A binder at this site on the bacterial nucleoid-associated protein SAMN05421813_10843 faced a mixed chemical problem: the exposed backbone of a strand edge lay beside helices on which aliphatic side chains were interspersed with charges of both signs. A ranked series of nanobody variants was compared against this surface. All structures and outcomes were computed, and none was confirmed by experiment.

The target sequence was: MFDKLLQAQQMAEEIKKRLDNVSVSAEVEGGKISITSTANKRITGISIDPELLGSADQEELEELLVTAINKVLEHAENVSQTEMQAATRDMMGGLGGLFGNK

The starting nanobody, which served as the first baseline, was: QVQLVESGGGLVQPGGSLRLSCAASGFTFDDYMMNWVRQPPGKGLEWVSDIEVEEGWKTYADSVEGRFTIIRDNDKKMVYLQMTSLKTEDTAVYYCARGAPGYGSRFDVSGLDYEGQGTQVTVSS

Co-folded model of the target and the binder:
């Protein structure tokens, strides 16, 4: 009766769980700061080049970290939206049929 | 015509390192997301990593995160996969692949429109 609505909810939950197995990253300062997150926006790592750590003052470092964190969160959101859009196309019977029925 | 040519595979011991290379031609390289996928013996294709056009946006399968690094060089039209701490499970044919605009999922490689012929990586003691 409402099987397609239930399927959509179950698919969204399955994709959400699979996004925990996707690692995204973003960099600033030519890679001297790198942030790693799951595609569900859980930060899992921060890397700071020791040269930058020793030479940057506190305010500069804090601003760079804010920038890097916002970039990785944007990347994670983009990945999540891309995967959700692909699943929606598949559920609607492959809009346009471009990739066949596989 | 789009061409992707992989190289750098080989036989390596567990814990070892390899760097795969992919030479791209026939398209505007700088405009496309680039990918590594692999096919283990007797299995289907498995997405490994991708790198976006925007600098610093790299994505990895959990199974390779922390061990593999994807790198692009837009000037040379090259993609690399730096692999370290290799495991026997990493044995596969590795393919460089281009992302299809506007469609695809990393979980089933449906968004890839072109791939090379592959390079074999064998991790064995």
């Amino acid at each position: 009766m409402f099987d397609k609505l239930l399927q959509a909810q179950q698919m969204a939950e399955e994709i959400k769980k699979r996004l925990d197995n996707v690692s995204v990253s973003a960099e600033v300062e030519g890679g001297k700061i790198s942030i790693t997150s799951t595609a569900n926006k859980r930060i899992t790592g921060i890397s700071i080049d020791p040269e930058l750590l020793g030479s940057a003052d506190q305010e500069e470092l804090e601003e760079l970290l804010v920038t890097a964190i916002n970039k990785v969160l944007e990347h994670a959101e983009n990945v999540s939206q891309t995967e959700m859009q692909a699943a929606t196309r598949d559920m609607m019977g492959g809009l346009g049929g471009l990739f066949g029925n596989k | 015509q789009v061409q992707l040519v992989e190289s750098g595979g080989g036989l390596v011991q567990p814990g070892g390192s390899l760097r795969l290379s992919c030479a791209a031609s026939g398209f505007t390289f700088d405009d496309y997301m680039m990918n590594w996928v692999r096919q283990p013996p007797g299995k289907g294709l498995e997405w490994v990593s991708d790198i976006e056009v925007e600098e610093g946006w790299k994505t990895y399968a959990d199974s390779v995160e922390g061990r593999f690094t994807i790198i692009r060089d837009n000037d040379k039209k090259m993609v690399y996969l730096q692999m370290t701490s290799l495991k026997t499970e990493d044995t596969a044919v590795y393919y460089c692949a281009r992302g299809a605009p506007g469609y695809g999922s990393r979980f089933d490689v449906s968004g890839l429109d072109y791939e090379g012929q592959g390079t074999q990586v064998t991790v064995s003691s």

Residues were numbered sequentially along each chain, without an antibody numbering scheme.

The first round, Thr59→His, replaced a binder residue that hydrogen-bonded to the target's His75. The substitution was predicted to weaken binding greatly. No reliable bound arrangement emerged, possibly because an imidazole could not reproduce the geometry of the small hydroxyl-bearing side chain.

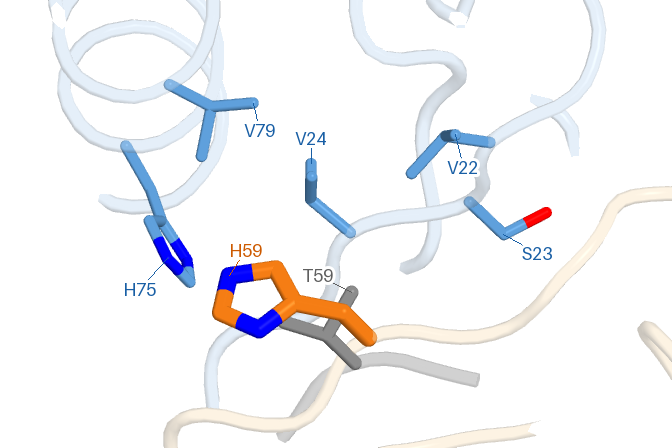
Thr59→His is shown with the old side chain in gray, the new one in orange and target residues, including Val24, His75 and Val79, in blue. Dashes in these pictures mark polar contacts in a single prediction; a bond that most other predictions lack is treated as absent in the text.

Round two combined Trp57→Arg with Arg106→Gly. The tryptophan had rested against target Glu74, His75 and Asn78, while the arginine had touched target Val79 and held Glu83 through a salt bridge and a backbone hydrogen bond. The modelled interface deteriorated sharply, and the nanobody could no longer be placed with confidence. Loss of the salt bridge was a plausible cause, although the two effects could not be separated.

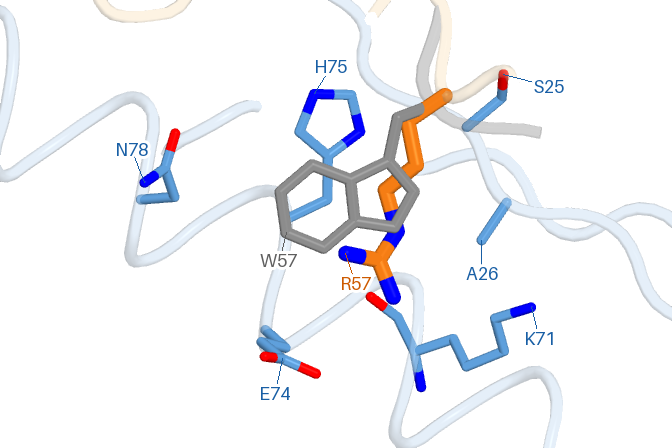
Trp57→Arg is overlaid on the baseline pose near target Glu74, His75 and Asn78.

In round three, Thr59→Asn altered the partner of target His75, and Phe107→Thr removed a ring lying against target Arg18, Leu19, Val22 and Glu83. The pair was predicted to destabilize the complex severely. No dependable contacts could be assigned; threonine may have been too small and polar for the patch beneath the ring.

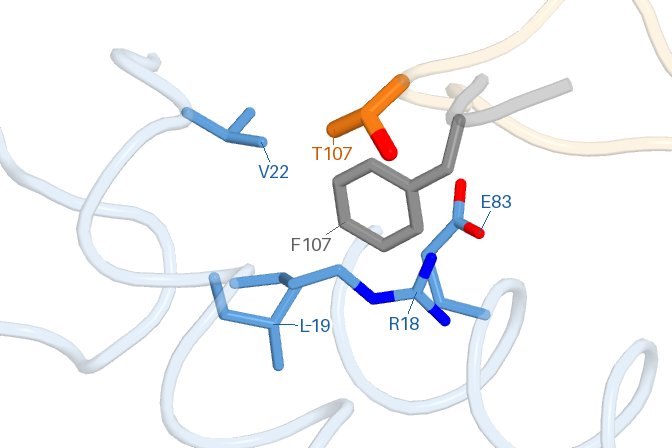
Phe107→Thr is superimposed on the baseline pose beside target Arg18, Leu19, Val22 and Glu83.

Round four changed the same ring by Phe107→Val, together with Ser105→Thr at a residue hydrogen-bonded to target Glu83. This variant was predicted to bind far more weakly and lacked a credible pose. Hydrophobicity without the ring's reach may have been insufficient, though the added methyl at position 105 could also have interfered.

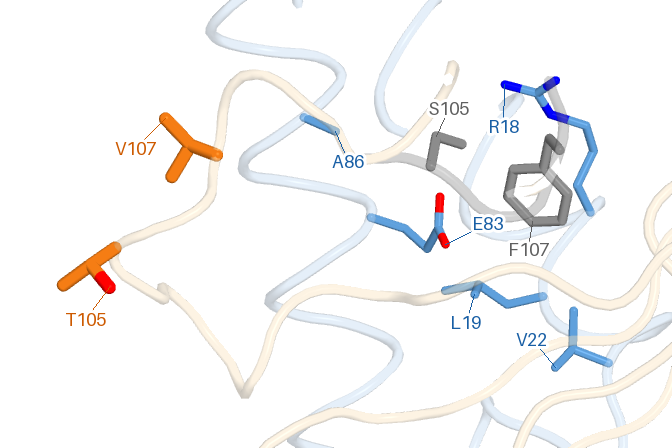
Phe107→Val and Ser105→Thr are laid onto the baseline pose near target Arg18, Val22 and Glu83.

Round five introduced Lys58→Arg and Tyr103→Gln. The lysine had hydrogen-bonded to target Ser25, including a backbone pairing, and formed a salt bridge with Glu27; the tyrosine had leaned on target Arg89. Together the substitutions were predicted to strengthen binding, and both entered the baseline. Arg58 kept the lysine's interactions, whereas Gln103 only grazed Arg89. A guanidinium group may have suited the carboxylate better, but the contacts did not explain the gain or assign it to either change.

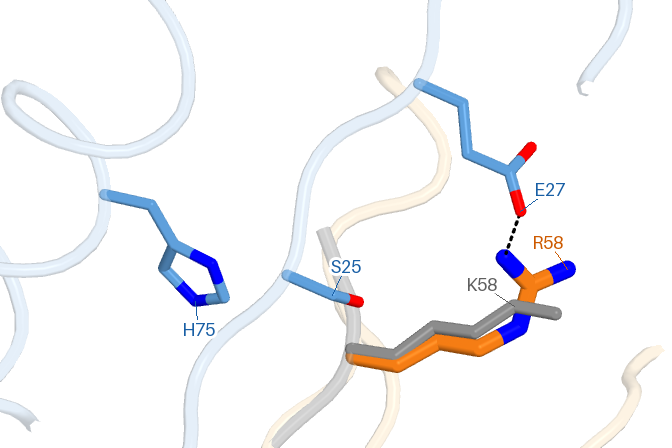
Lys58→Arg is shown with target Ser25, Glu27 and His75.

In round six, Glu52→Ile and Gly102→Ser changed residues in marginal contact, the former with target His75 and Asn78 and the latter with target Arg89. A large deterioration of the modelled interface followed, leaving the pose uncertain. Such light contacts offered little explanation, although the loop may have needed glycine's flexibility.

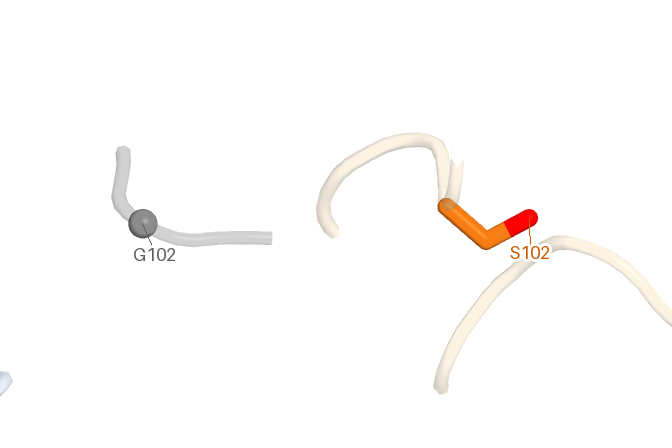
Gly102→Ser is overlaid on the baseline pose, with no target residue near enough to draw.

Round seven tested Thr59→Leu at the hydrogen bond to target His75. It was predicted to diminish binding substantially, and no convincing complex was obtained. Leucine's side chain is larger and cannot hydrogen-bond, so this result and the histidine variant suggested a need for both threonine's compactness and its hydroxyl.

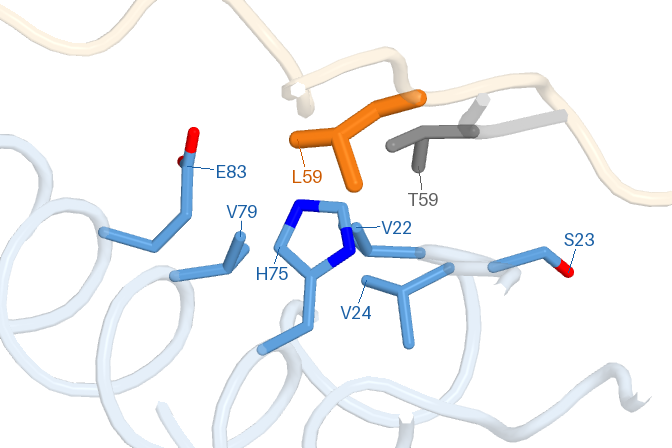
Thr59→Leu appears among target Val22, Val24, His75 and Val79.

Arg58→Asn, in round eight, shortened the residue that paired with target Ser25 and bridged to Glu27. Predicted binding became much weaker, with no trustworthy placement. Because asparagine retains the same backbone groups, the missing charge and reach were the likelier causes.

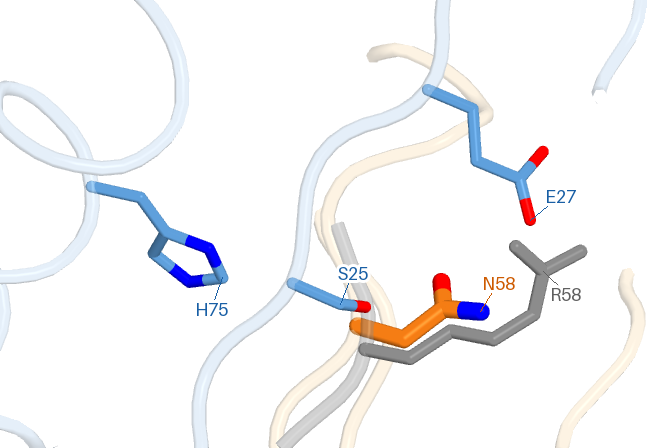
Arg58→Asn is drawn beside target Ser25, Glu27 and His75.

Round nine joined Thr59→Arg, at the contact with target His75, to Arg106→Tyr, at the contacts with target Val79 and Glu83. The combination was predicted to destabilize the complex markedly, and its geometry was left unresolved. Crowding at position 59 or the lost charge at 106 could each have been responsible.

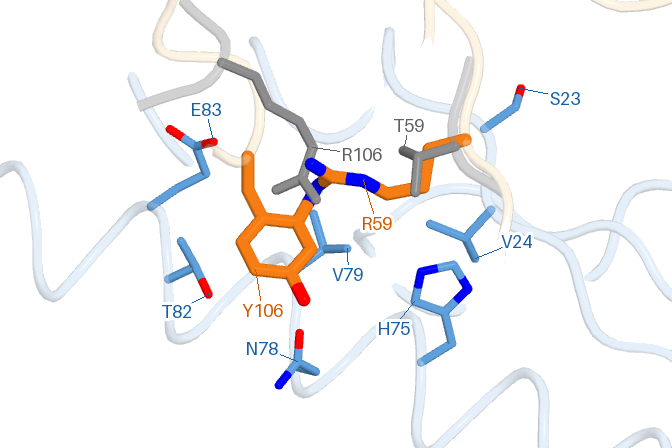
Arg106→Tyr and Thr59→Arg are superimposed on the baseline pose near target His75, Val79 and Glu83.

In round ten, Phe107→His alone altered the ring, which in this baseline touched target Arg18, Val22 and Glu83. The variant was predicted to bind much more weakly and had no well-defined pose. Since histidine is also aromatic, the patch appeared to need a larger, nonpolar ring, in keeping with the threonine and valine variants.

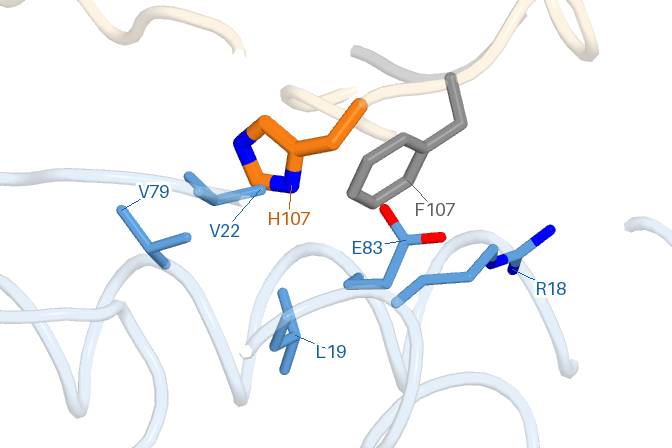
Phe107→His is shown against target Arg18, Leu19, Val22 and Glu83.

Round eleven, Trp57→Asn, removed an indole that by then lay against target Ala26, Glu74, His75 and Asn78. The modelled interface improved, and the variant became the baseline. Asn57 packed only against His75; binder Thr59 gained contact with target Val24, while Arg58 lost a hydrogen bond to target Ser25 but kept its backbone pairing. The smaller residue may have let the neighbouring strand settle more comfortably, despite touching less of the target itself.

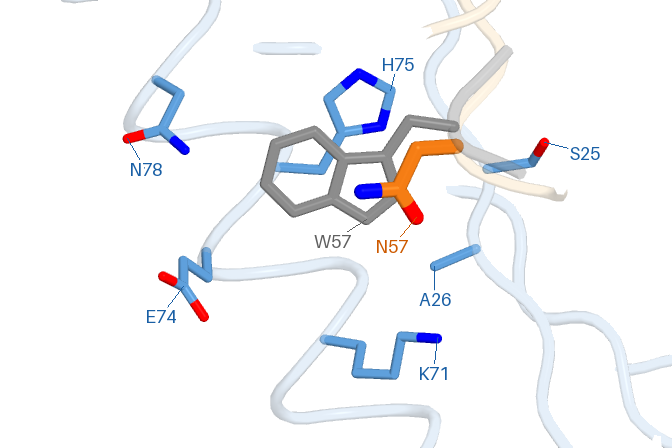
Trp57→Asn appears with target Ala26, Glu74, His75 and Asn78.

Leu112→Tyr, in round twelve, concerned a residue without persistent target contact. It was predicted to boost binding and was carried forward. Tyr112 likewise made no lasting contact, but binder Arg106 now also packed against target Glu83, suggesting an indirect effect on the conformation of the long binding loop.

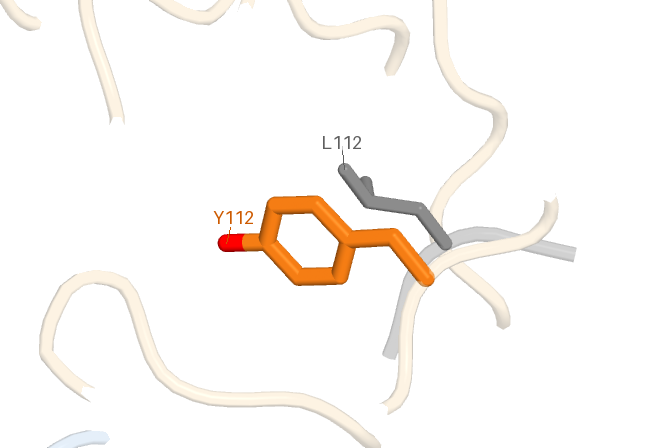
Leu112→Tyr is shown with no target residue close enough to include.

Round thirteen applied Glu54→His to a residue salt-bridged to target Lys71. This was predicted to weaken binding severely, and the nanobody's position became uncertain. Histidine presumably could not replace the negative charge facing the lysine.

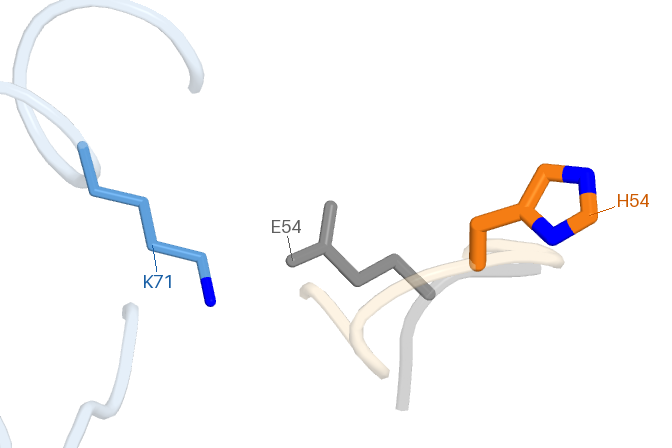
Glu54→His is laid onto the baseline pose beside target Lys71.

Round fourteen restored two starting residues through Asn57→Trp and Arg58→Lys, where asparagine had touched target His75 and arginine had engaged target Ser25 and Glu27. The modelled interface deteriorated greatly. Trp57 again met Glu74, His75 and Asn78, but Lys58 merely brushed the target, without the backbone pairing or salt bridge. Binder Glu65 gained target Thr36, whereas Arg106 lost its packing against target Glu83, and Phe107 lost target Ile15 and Leu19. These scattered changes suggested a shift of the whole binder.

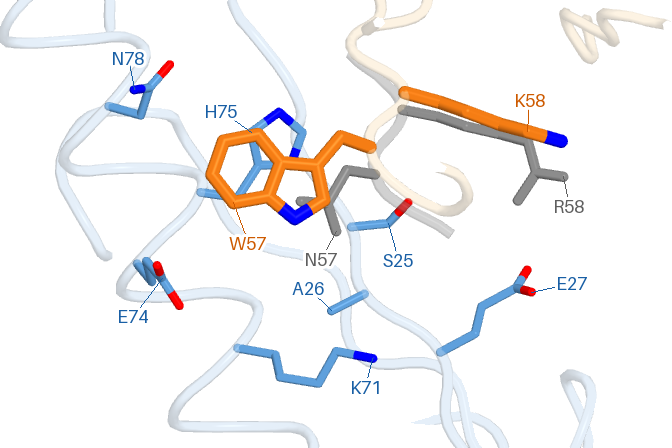
Arg58→Lys and Asn57→Trp are drawn with target Ser25, Glu27, Glu74 and His75.

Round fifteen isolated Asn57→Trp at the contact with target His75. It too was predicted to diminish binding strongly. The indole covered target Ala26, Glu74, His75 and Asn78, and Arg58 regained its extra hydrogen bond to target Ser25, yet Arg106 and Phe107 lost packing against target Glu83 and Ile15, respectively. Local bulk therefore seemed to compromise the seating of the long loop.

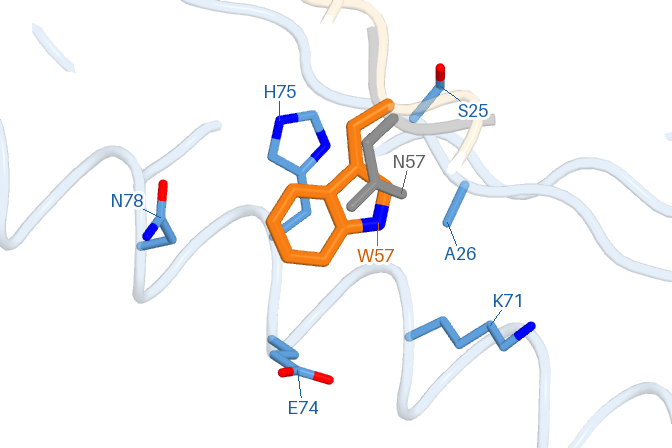
Asn57→Trp is shown near target Ala26, Glu74, His75 and Asn78.

In round sixteen, Arg58→Ser replaced the partner of target Ser25 and Glu27, and Gly104→Lys enlarged a residue skimming target Thr82, Ala86 and Arg89. The variant was predicted to bind far more weakly, with no reliable pose. The lost salt bridge may have sufficed, as with asparagine, although a lysine near Arg89 could have added repulsion.

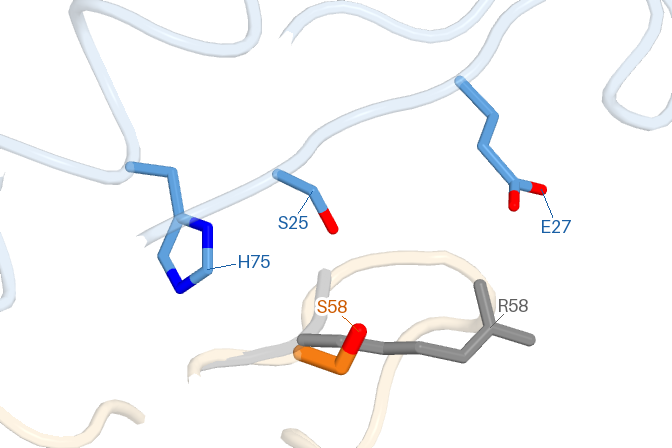
Arg58→Ser is overlaid on the baseline pose with target Ser25, Glu27 and His75.

Round seventeen paired Tyr32→His, at a residue lacking stable target contact, with Phe107→Ser, where the ring now spanned target Ile15, Arg18, Leu19, Val22 and Glu83. The pair was predicted to destabilize the complex greatly, and no clear binding mode remained. Loss of the ring was the likelier cause, though it was not isolated.

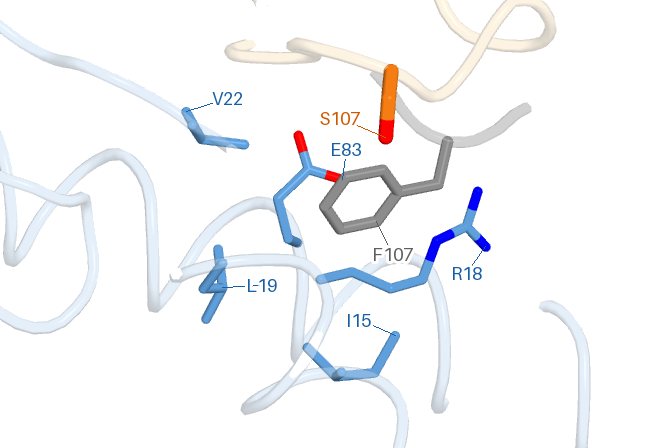
Phe107→Ser is superimposed on the baseline pose among target Ile15, Arg18, Leu19, Val22 and Glu83.

The best design overall was that of round twelve, carrying Trp57→Asn, Lys58→Arg, Tyr103→Gln and Leu112→Tyr. It was predicted to bind far more tightly than the start, although its interface was modelled with only moderate confidence.

Its sequence was: QVQLVESGGGLVQPGGSLRLSCAASGFTFDDYMMNWVRQPPGKGLEWVSDIEVEEGNRTYADSVEGRFTIIRDNDKKMVYLQMTSLKTEDTAVYYCARGAPGQGSRFDVSGYDYEGQGTQVTVSS

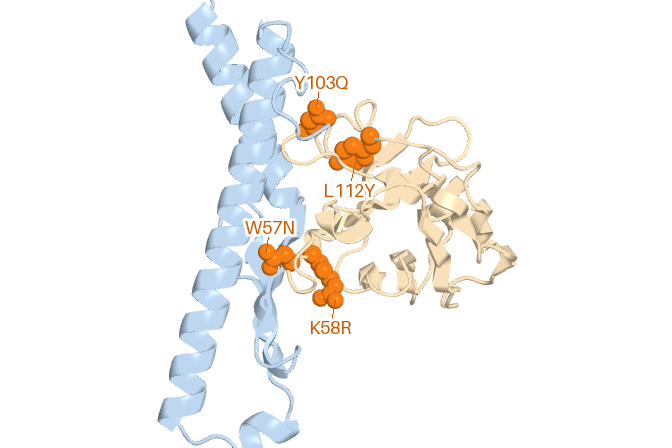
The whole final complex is shown with the target in pale blue, the binder in pale orange and side chains differing from the start as orange spheres.

Taken together, the predictions favored a binder that paired the backbone of Arg58, Tyr60 and Asp62 with target Ser25, Ser23 and Asn21 while seating its long loop on the helices. Along the strand, they preferred compact asparagine over tryptophan at 57, a long cation at 58 facing target Glu27, and threonine at 59 facing target His75, with an acid at 54 for target Lys71. In the loop, they favored phenylalanine at 107 on the aliphatic patch and, apparently indirectly, tyrosine at 112. Binder Ser105 and Arg106 held target Glu83, although neither was varied alone. The changes to avoid, on this computed evidence, were added bulk at 57 or 59, removal of the charges at 54 or 58, a smaller or more polar residue at 107 and, less certainly, replacement of the loop glycines at 102 and 104.